# Reading an antibody interface with an ArsR family regulator

The target was an ArsR family transcriptional regulator.

Target sequence: MSESVYKALADATRRRILKLLGERPMTAGEIAEKFSLAKSTLSGHFMVLKNADLIQEERRGATIVYSLNLSVVDETMAALMDLFKVGKSSSMEEPELS

Starting antibody Fv: VH: QVQLQESGPGLVKPSETLSLTCTVSGFSVSDFLWHWVRQAPGKGLEWLGVILHGIVRRYNTPFTSRLTISVDTSKNQFSLKLSSVTAADTAVYYCARLSTRQKSHWGQGTLVTVSS VL: EIVLTQSPDFQSVTPKEKVTITCRASQSVGTNLHWYQQKPDQSPKLLIKHGSTLESGIPSRFSGSGSGTDFTLTINSLEAEDAATYYCQQDYTSTVTFGQGTKLEIK

The predicted pose of the binder on its target:
């Protein structure tokens, strides 16, 4: 997992953007409405999230929609589980011989 | 040991709801992205949707009006409901973790036949 | 929706030959392209992730390359047990798609 993903997750606004995109893909305008922020303020957040590959743009005709990158989300969850060794999966390298 | 096991009726009548459950062993169902994928006889793989409990829920576009994926944390299960089924919904249904960092995990698949 | 188009749909091959299967995405998926093998009556098995990373336990005769829209799966020296159907899969967006599949048979 890249350092850019940790940087992207460190900001509360970016975590809220990711939570919104977990529900459905959204345009910049739809996201801006949820935050009562100017689009220009969110532009920097989108850039950090895109640089981490946590989100990407989908073109739907003339409209650009942001969506989660499922591969990066899955990789991030797995890395966090490994880092803290949470649950039984943290010991899955040990043989579970019966 | 991580295992996924599909369960549910193998025969469903047209217009009714197909309901399947995937029992997860070795992981908490709340911790990862879980997928449903199906394969009609002799056909390719078709993704139905994904759930990350409380965070992500996505359905493939043709199924958005008919499909519900849900989690039961107390039973460590996630489930599929597909309403208004037709013969075109006859398929082997797989639950899966489509891993990009750890080993991929797929259930055995369960054949669901839609027939009168 | 991102459409993944595989080529060829079917190939009959001789053991020990090199086999190349391609996957073309209708728009860039970066490196979020993965390859699966499926044998008759079995669940799919992950072979290659992120375009080129070999999954643990997969023989080194399998390799993957590409990024963006054009991806290739290579089997350097085909073994009899490699007779299967192969799928590419993307998860670049919040939806997943699979290619239509490539069936390999042994001559």
């Amino acid at each position: 997992m890249s350092e850019s993903v940790y940087k992207a997750l460190a900001d509360a606004t970016r975590r809220r953007i990711l939570k919104l995109l977990g529900e459905r893909p959204m345009t910049a305008g739809e996201i801006a409405e949820k935050f009562s922020l100017a689009k220009s303020t969110l532009s920097g957040h989108f850039m950090v999230l895109k640089n981490a590959d946590l989100i990407q743009e989908e073109r739907r005709g003339a409209t650009i929609v942001y969506s989660l990158n499922l591969s990066v989300v899955d990789e991030t969850m797995a890395a966090l589980m490994d880092l803290f060794k949470v649950g039984k999966s943290s010991s899955m390298e040990e043989p579970e011989l019966s | 040991q991580v295992q996924l096991q599909e369960s549910g009726p193998g025969l469903v009548k047209p217009s009714e709801t197909l309901s399947l459950t995937c029992t997860v062993s070795g992981f908490s169902v709340s911790d990862f992205l879980w997928h449903w994928v199906r394969q009609a006889p002799g056909k390719g793989l078709e993704w139905l949707g994904v759930i990350l409990h409380g965070i992500v829920r996505r359905y493939n576009t043709p199924f958005t009006s008919r499909l519900t994926i849900s989690v039961d944390t107390s039973k460590n299960q996630f489930s599929l409901k597909l309403s208004s089924v037709t013969a075109a919904d006859t398929a082997v249904y797989y639950c899966a973790r489509l891993s990009t960092r750890q080993k991929s995990h797929w259930g055995q698949g369960t054949l669901v036949t839609v027939s009168s | 929706e991102i459409v993944l188009t595989q080529s060829p749909d079917f190939q009959s091959v001789t053991p020990k030959e090199k086999v190349t299967i391609t996957c073309r995405a209708s728009q860039s998926v970066g490196t979020n392209l993965h390859w699966y093998q499926q044998k008759p009556d079995q669940s799919p098995k992950l072979l290659i992730k992120h375009g080129s990373t070999l999954e643990s336990g997969i023989p080194s005769r399998f390799s993957g390359s590409g990024s963006g829209t054009d991806f290739t799966l290579t089997i350097n020296s085909l073994e009899a047990e490699d007779a299967a159907t192969y799928y590419c899969q993307q998860d670049y967006t919040s939806t997943v798609t699979f290619g239509q599949g490539t069936k390999l048979e042994i001559k």

All structures and binding effects described here came from computation, not experiment.

## The VH loops

The first candidate carried VH p.Gly26Ala (numbering runs sequentially along each chain). This CDR-H1 glycine only grazed target Lys88. Predicted binding was essentially unchanged, so the starting design remained the reference, the best design so far. Alanine made no lasting contact, suggesting that its methyl group had little to offer here.

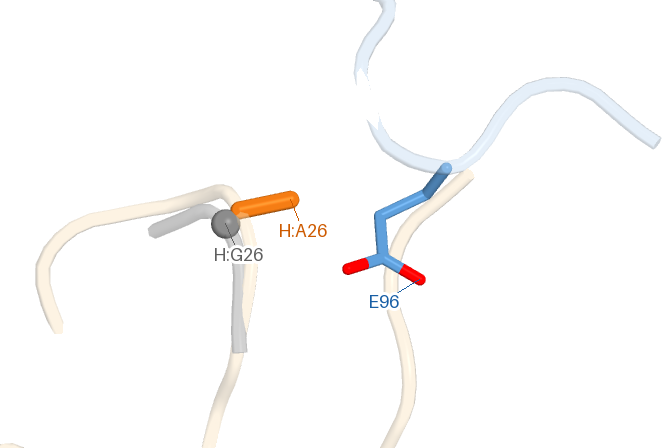
VH p.Gly26Ala with target Glu96, showing the old residue in gray, the new one in orange and the target in blue. These views use one predicted model apiece and draw its polar contacts as dashes; a bond that most other predictions lack is treated as absent in the text.

In CDR-H3, VH p.Thr100Val replaced a threonine that brushed target Ser71, Asp74 and Glu75. The candidate scored level with the reference and was not kept. Valine, similar in shape but lacking the hydroxyl, rested against target Glu75 without evident benefit.

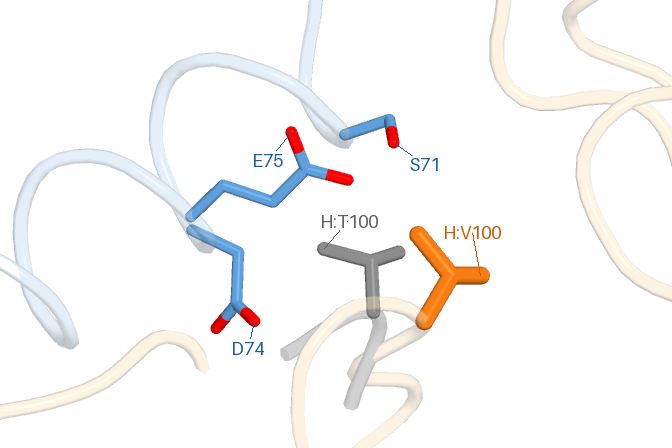
VH p.Thr100Val with target Ser71, Asp74 and Glu75.

VH p.Arg58Gln altered a CDR-H2 arginine that hydrogen-bonded to the target backbone at Leu21, Gly22 and Glu23 and lay against Arg24 and Pro25. This mutation was predicted to improve binding greatly, and the candidate became the reference.

Glutamine kept the bonds to target Leu21 and Gly22. Elsewhere, VL Glu1, Ser26 and Gln27 gained hydrogen bonds to the target strand spanning Glu57 to Arg59, although losses included the salt bridge from VH Arg97 to target Asp74. Removing a long, positive side chain beside target Arg24 may have relieved repulsion or crowding and let the Fv settle differently.

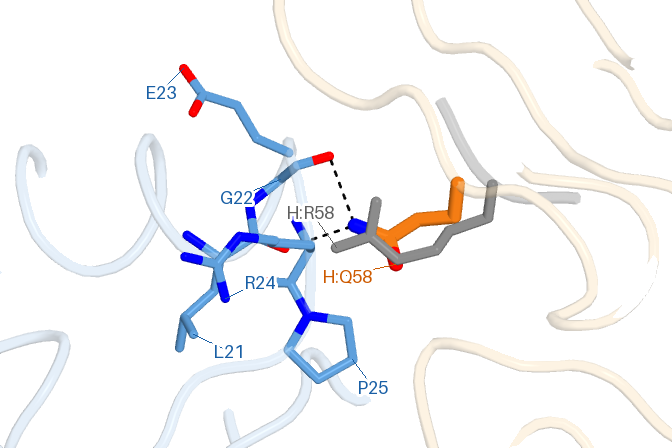
VH p.Arg58Gln with target Leu21 through Pro25.

## CDR-L3 along target Ser67 to Ser71

VL p.Ser94Lys replaced a serine that hydrogen-bonded to target Ser67, paired its backbone with that of Leu68, and nestled against Leu68 and Leu70. The candidate was a far poorer predicted binder. No reliable pose emerged, so lysine's contacts could not be read. Its long, charged side chain probably did not fit where the two backbones ran so close.

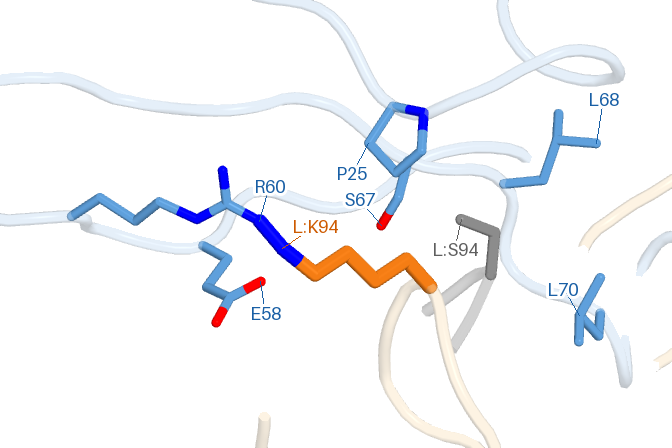
VL p.Ser94Lys with target residues including Ser67, Leu68 and Leu70.

Nearby, VL p.Asp91His changed an aspartate that leaned on target Ser71 and formed backbone hydrogen bonds with Leu70 and Ser71. It scored far below the reference. Histidine touched both residues but kept only the backbone bond to Ser71, and VL Asn32 lost its contacts with target Asn69 and Ser71. The bulkier ring may have disturbed the fit of the adjacent CDR-L1.

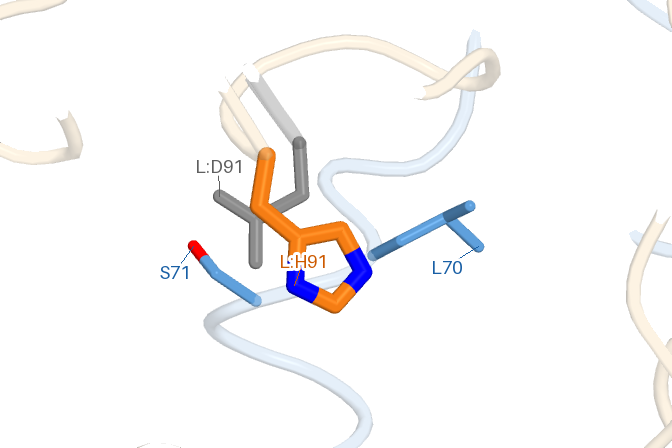
VL p.Asp91His with target Leu70 and Ser71.

## CDR-H1 and CDR-H2

VH p.Ser28Val changed a CDR-H1 serine with no persistent target contact. The candidate was predicted to bind worse. Valine had no regular partner either. VL Ser26 and Asn32 each lost a contact, but nothing at the mutated site explained the result.

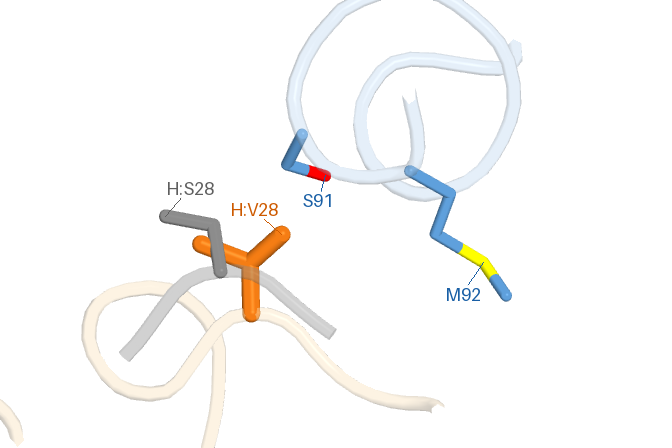
VH p.Ser28Val with target Ser91 and Met92.

In CDR-H2, VH p.Ile55Phe replaced an isoleucine that just reached target Gly22. This candidate was a better predicted binder and became the reference, retaining VH Gln58. Phenylalanine lay against target Leu18, Lys19, Gly22 and Leu68, while the backbone of VH Gly54 gained a hydrogen bond to target Lys19. A glycine leaves open space on a helix surface, and the flat ring probably covered that space and the nearby leucines more fully.

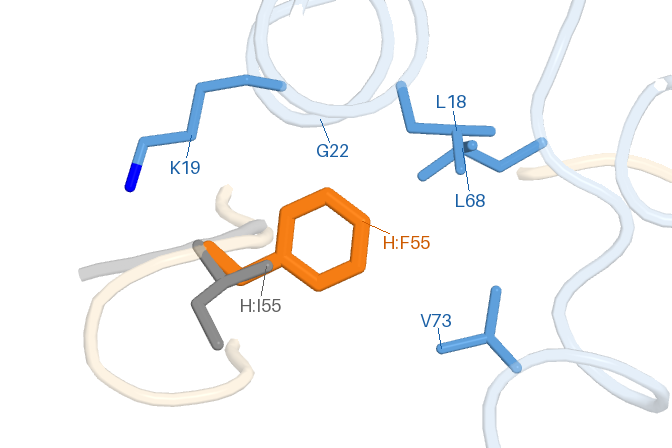
VH p.Ile55Phe with target Leu18, Lys19, Gly22, Leu68 and Val73.

## The target helix from Leu70 onward

VL p.Asp91His was then tried on the updated reference, where the aspartate simply rested on target Ser71. It was predicted to impair binding. Histidine contacted target Leu70 and Ser71 and added backbone hydrogen bonds to the latter, yet VL Asn32 again lost its bond to target Asn69. That loss on both backgrounds suggested that histidine's cost fell partly on its neighbor.

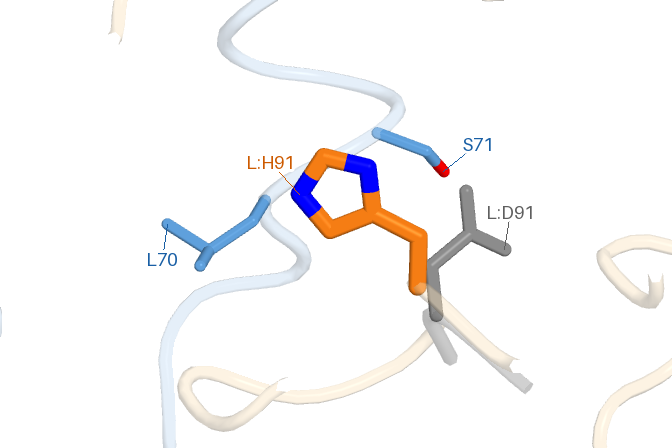
VL p.Asp91His beside target Leu70 and Ser71.

VH p.Val50Leu lengthened a CDR-H2 side chain in faint contact with target Leu70. The candidate scored far below the reference. Leucine made fuller contact with Leu70 and VH Val56 gained contacts too, while VL Ser26 lost its bond to target Arg59. These changes did not readily explain so large a drop, though crowding was one possibility.

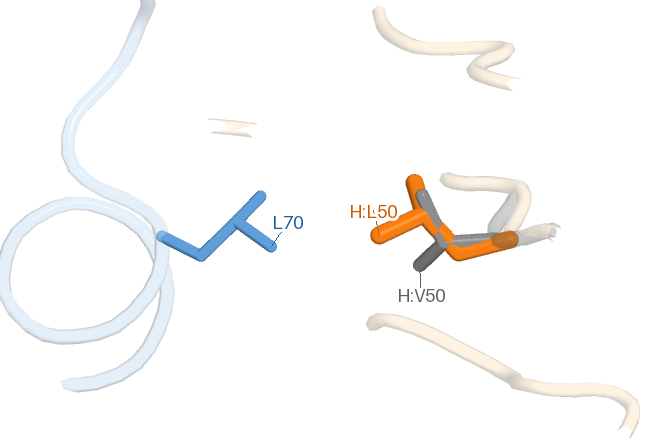
VH p.Val50Leu with target Leu70.

VH p.Arg101Ala shortened a CDR-H3 residue that, in the reference, lay against target Glu75. The candidate was predicted to bind better and became the reference, keeping VH Phe55 and Gln58. Alanine touched target Asp74 and Glu75, the backbones of VH Thr100 and Ala101 both hydrogen-bonded to target Asp74, and VH Gln102 reached target Ala78. Arginine might seem the natural partner for an acidic patch, but a small residue apparently let the loop backbone approach more closely.

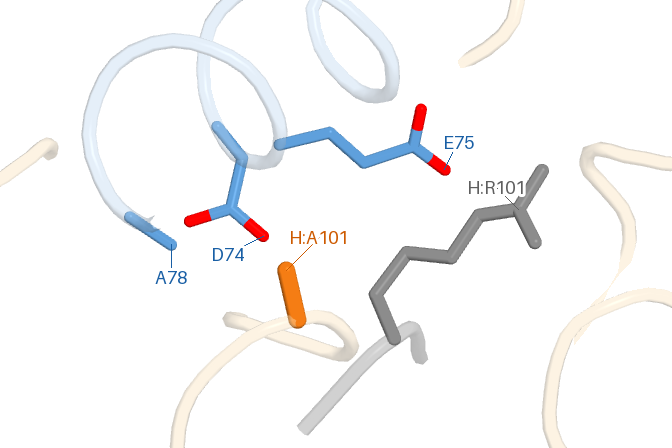
VH p.Arg101Ala with target Asp74, Glu75 and Ala78.

## The target strands and the surface near Gly22

In CDR-L3, VL p.Thr93His replaced a threonine seated against target Glu58 and Ser67. The mutation was predicted to impair binding severely. Histidine still touched Glu58 and formed a hydrogen bond to Ser67, but VL Gln27 lost its bond to target Glu57, VL Ser94 its contact with target Leu70, and VH Ala101 its packing against target Asp74. Making room for the ring may have shifted several loops.

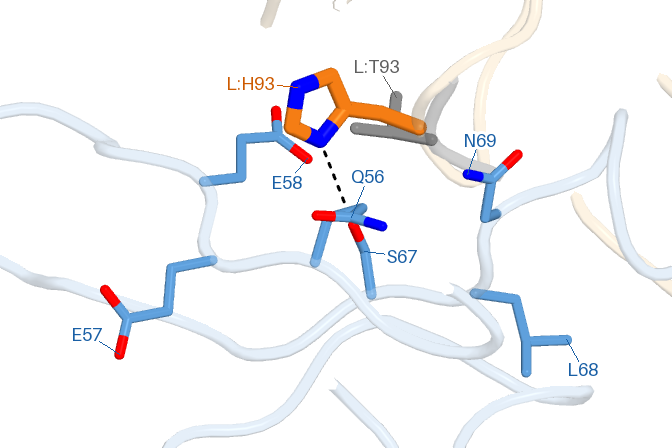
VL p.Thr93His with target Gln56 to Glu58 and Ser67 to Asn69.

VH p.Val56Lys changed a CDR-H2 valine that lightly touched target Gly22, Leu68 and Leu70. This was a much poorer predicted binder. Lysine brushed only Gly22, and VH Gly54, Arg57 and Gln58 lost hydrogen bonds to target Lys19, Gly22 and Leu21, respectively. A compact, nonpolar valine probably helped position the loop beside the target's leucines, despite making little contact itself.

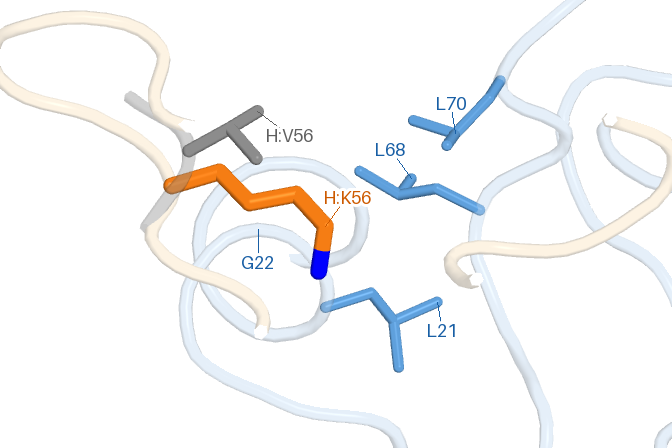
VH p.Val56Lys with target Leu21, Gly22, Leu68 and Leu70.

## Beside the target loops

VH p.Phe27Gln removed a CDR-H1 ring that rested on target Gly87 and Lys88. Predicted binding stayed about the same, and the reference was retained. Glutamine held no stable contact, implying that the ring's contact with this loop contributed little.

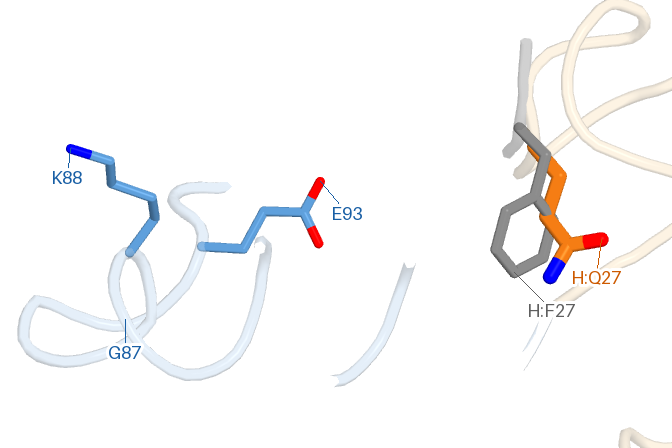
VH p.Phe27Gln with target Gly87, Lys88 and Glu93.

VH p.Gln58Ser shortened the glutamine that hydrogen-bonded to the target backbone at Leu21 and Gly22. The candidate scored on a par with the reference, so glutamine stayed. Serine did not consistently touch the target. The earlier gain at this position therefore probably owed more to removing arginine than to glutamine's hydrogen bonds.

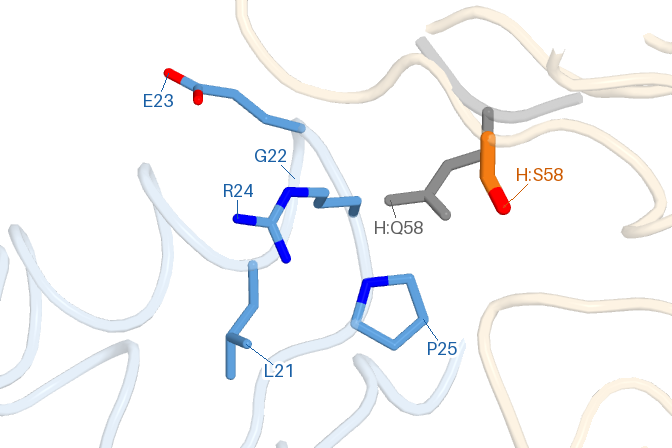
VH p.Gln58Ser with target Leu21 through Pro25.

## Around target Asp74

VH p.Ala101Leu enlarged the alanine that touched target Asp74 and Glu75 and bonded to Asp74 through its backbone. The candidate scored below the reference. Leucine kept only the Glu75 contact, and VH Gln102 lost touch with target Ala78. Like arginine, leucine seemed too large to let CDR-H3 sit close to the helix.

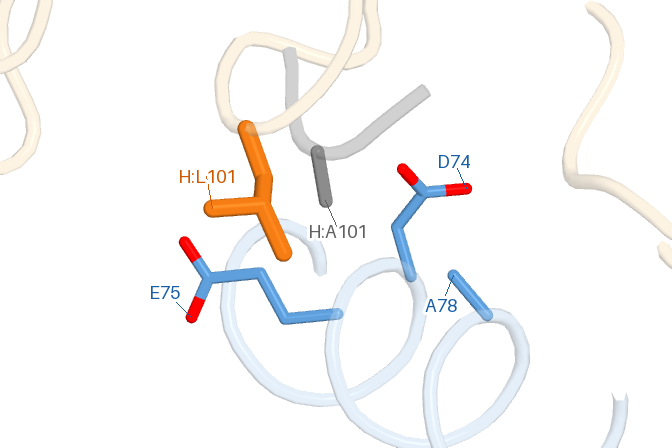
VH p.Ala101Leu with target Asp74, Glu75 and Ala78.

In CDR-H1, VH p.Leu33Val trimmed a leucine that spanned target Leu70 and Asp74. The candidate was predicted to bind worse. Valine reached only Asp74, and VH Thr100 and Ala101 lost their backbone bonds to that residue. Leucine's extra length may both have covered target Leu70 and supported the placement of CDR-H3.

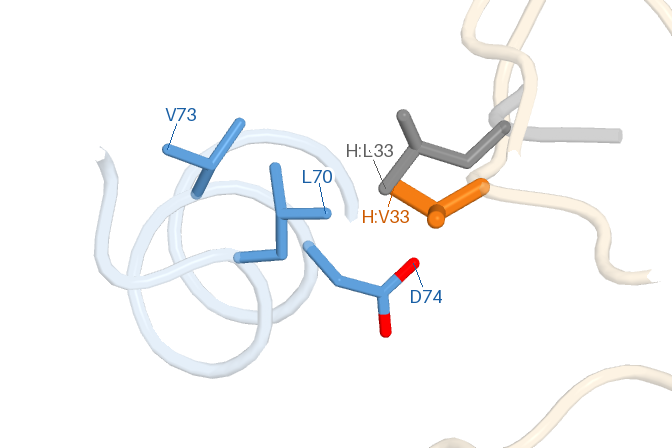
VH p.Leu33Val with target Leu70, Val73 and Asp74.

## The interface as a whole

The best design overall carried VH p.Ile55Phe + p.Arg58Gln + p.Arg101Ala. It was predicted to bind far better than the starting design, and its interface was modelled with confidence.

Final sequences: VH: QVQLQESGPGLVKPSETLSLTCTVSGFSVSDFLWHWVRQAPGKGLEWLGVILHGFVRQYNTPFTSRLTISVDTSKNQFSLKLSSVTAADTAVYYCARLSTAQKSHWGQGTLVTVSS VL: EIVLTQSPDFQSVTPKEKVTITCRASQSVGTNLHWYQQKPDQSPKLLIKHGSTLESGIPSRFSGSGSGTDFTLTINSLEAEDAATYYCQQDYTSTVTFGQGTKLEIK

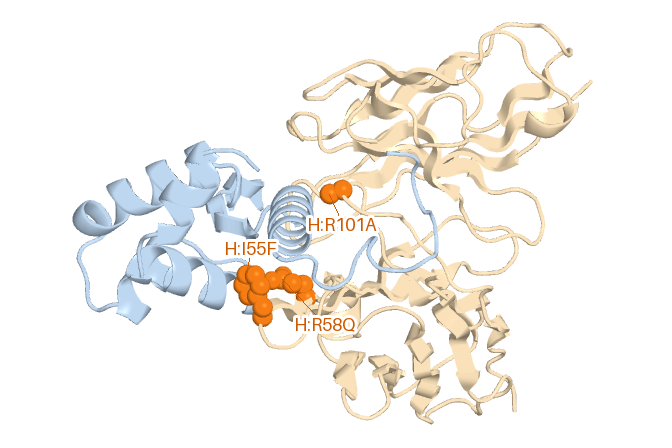
The final complex, with the target in pale blue, the Fv in pale orange and side chains that differ from the start as orange spheres.

The predictions favored a close fit at three parts of this target. Around target Leu18 to Gly22, they preferred an aromatic ring at VH 55, compact valines at VH 50 and 56, and a neutral polar residue, glutamine or serine, at VH 58. At target Asp74, they favored a small side chain at VH 101, which left the CDR-H3 backbone within bonding distance, together with leucine at VH 33. Along target Ser67 to Ser71, they favored the short polar side chains of VL Asp91, Thr93 and Ser94, with the backbone pairing and the hydrogen bonds from VL Asn32 intact.

The substitutions tried at VH 26, 27 and 100 made little difference. The predictions argued against arginine at VH 58, bulky residues at VH 101, lysine at VH 56 or VL 94, histidine at VL 91 or 93, leucine at VH 50, and valine at VH 28 or 33. Extra contacts at a mutated residue were a poor guide on their own, because neighboring loops often lost contacts in the same candidate.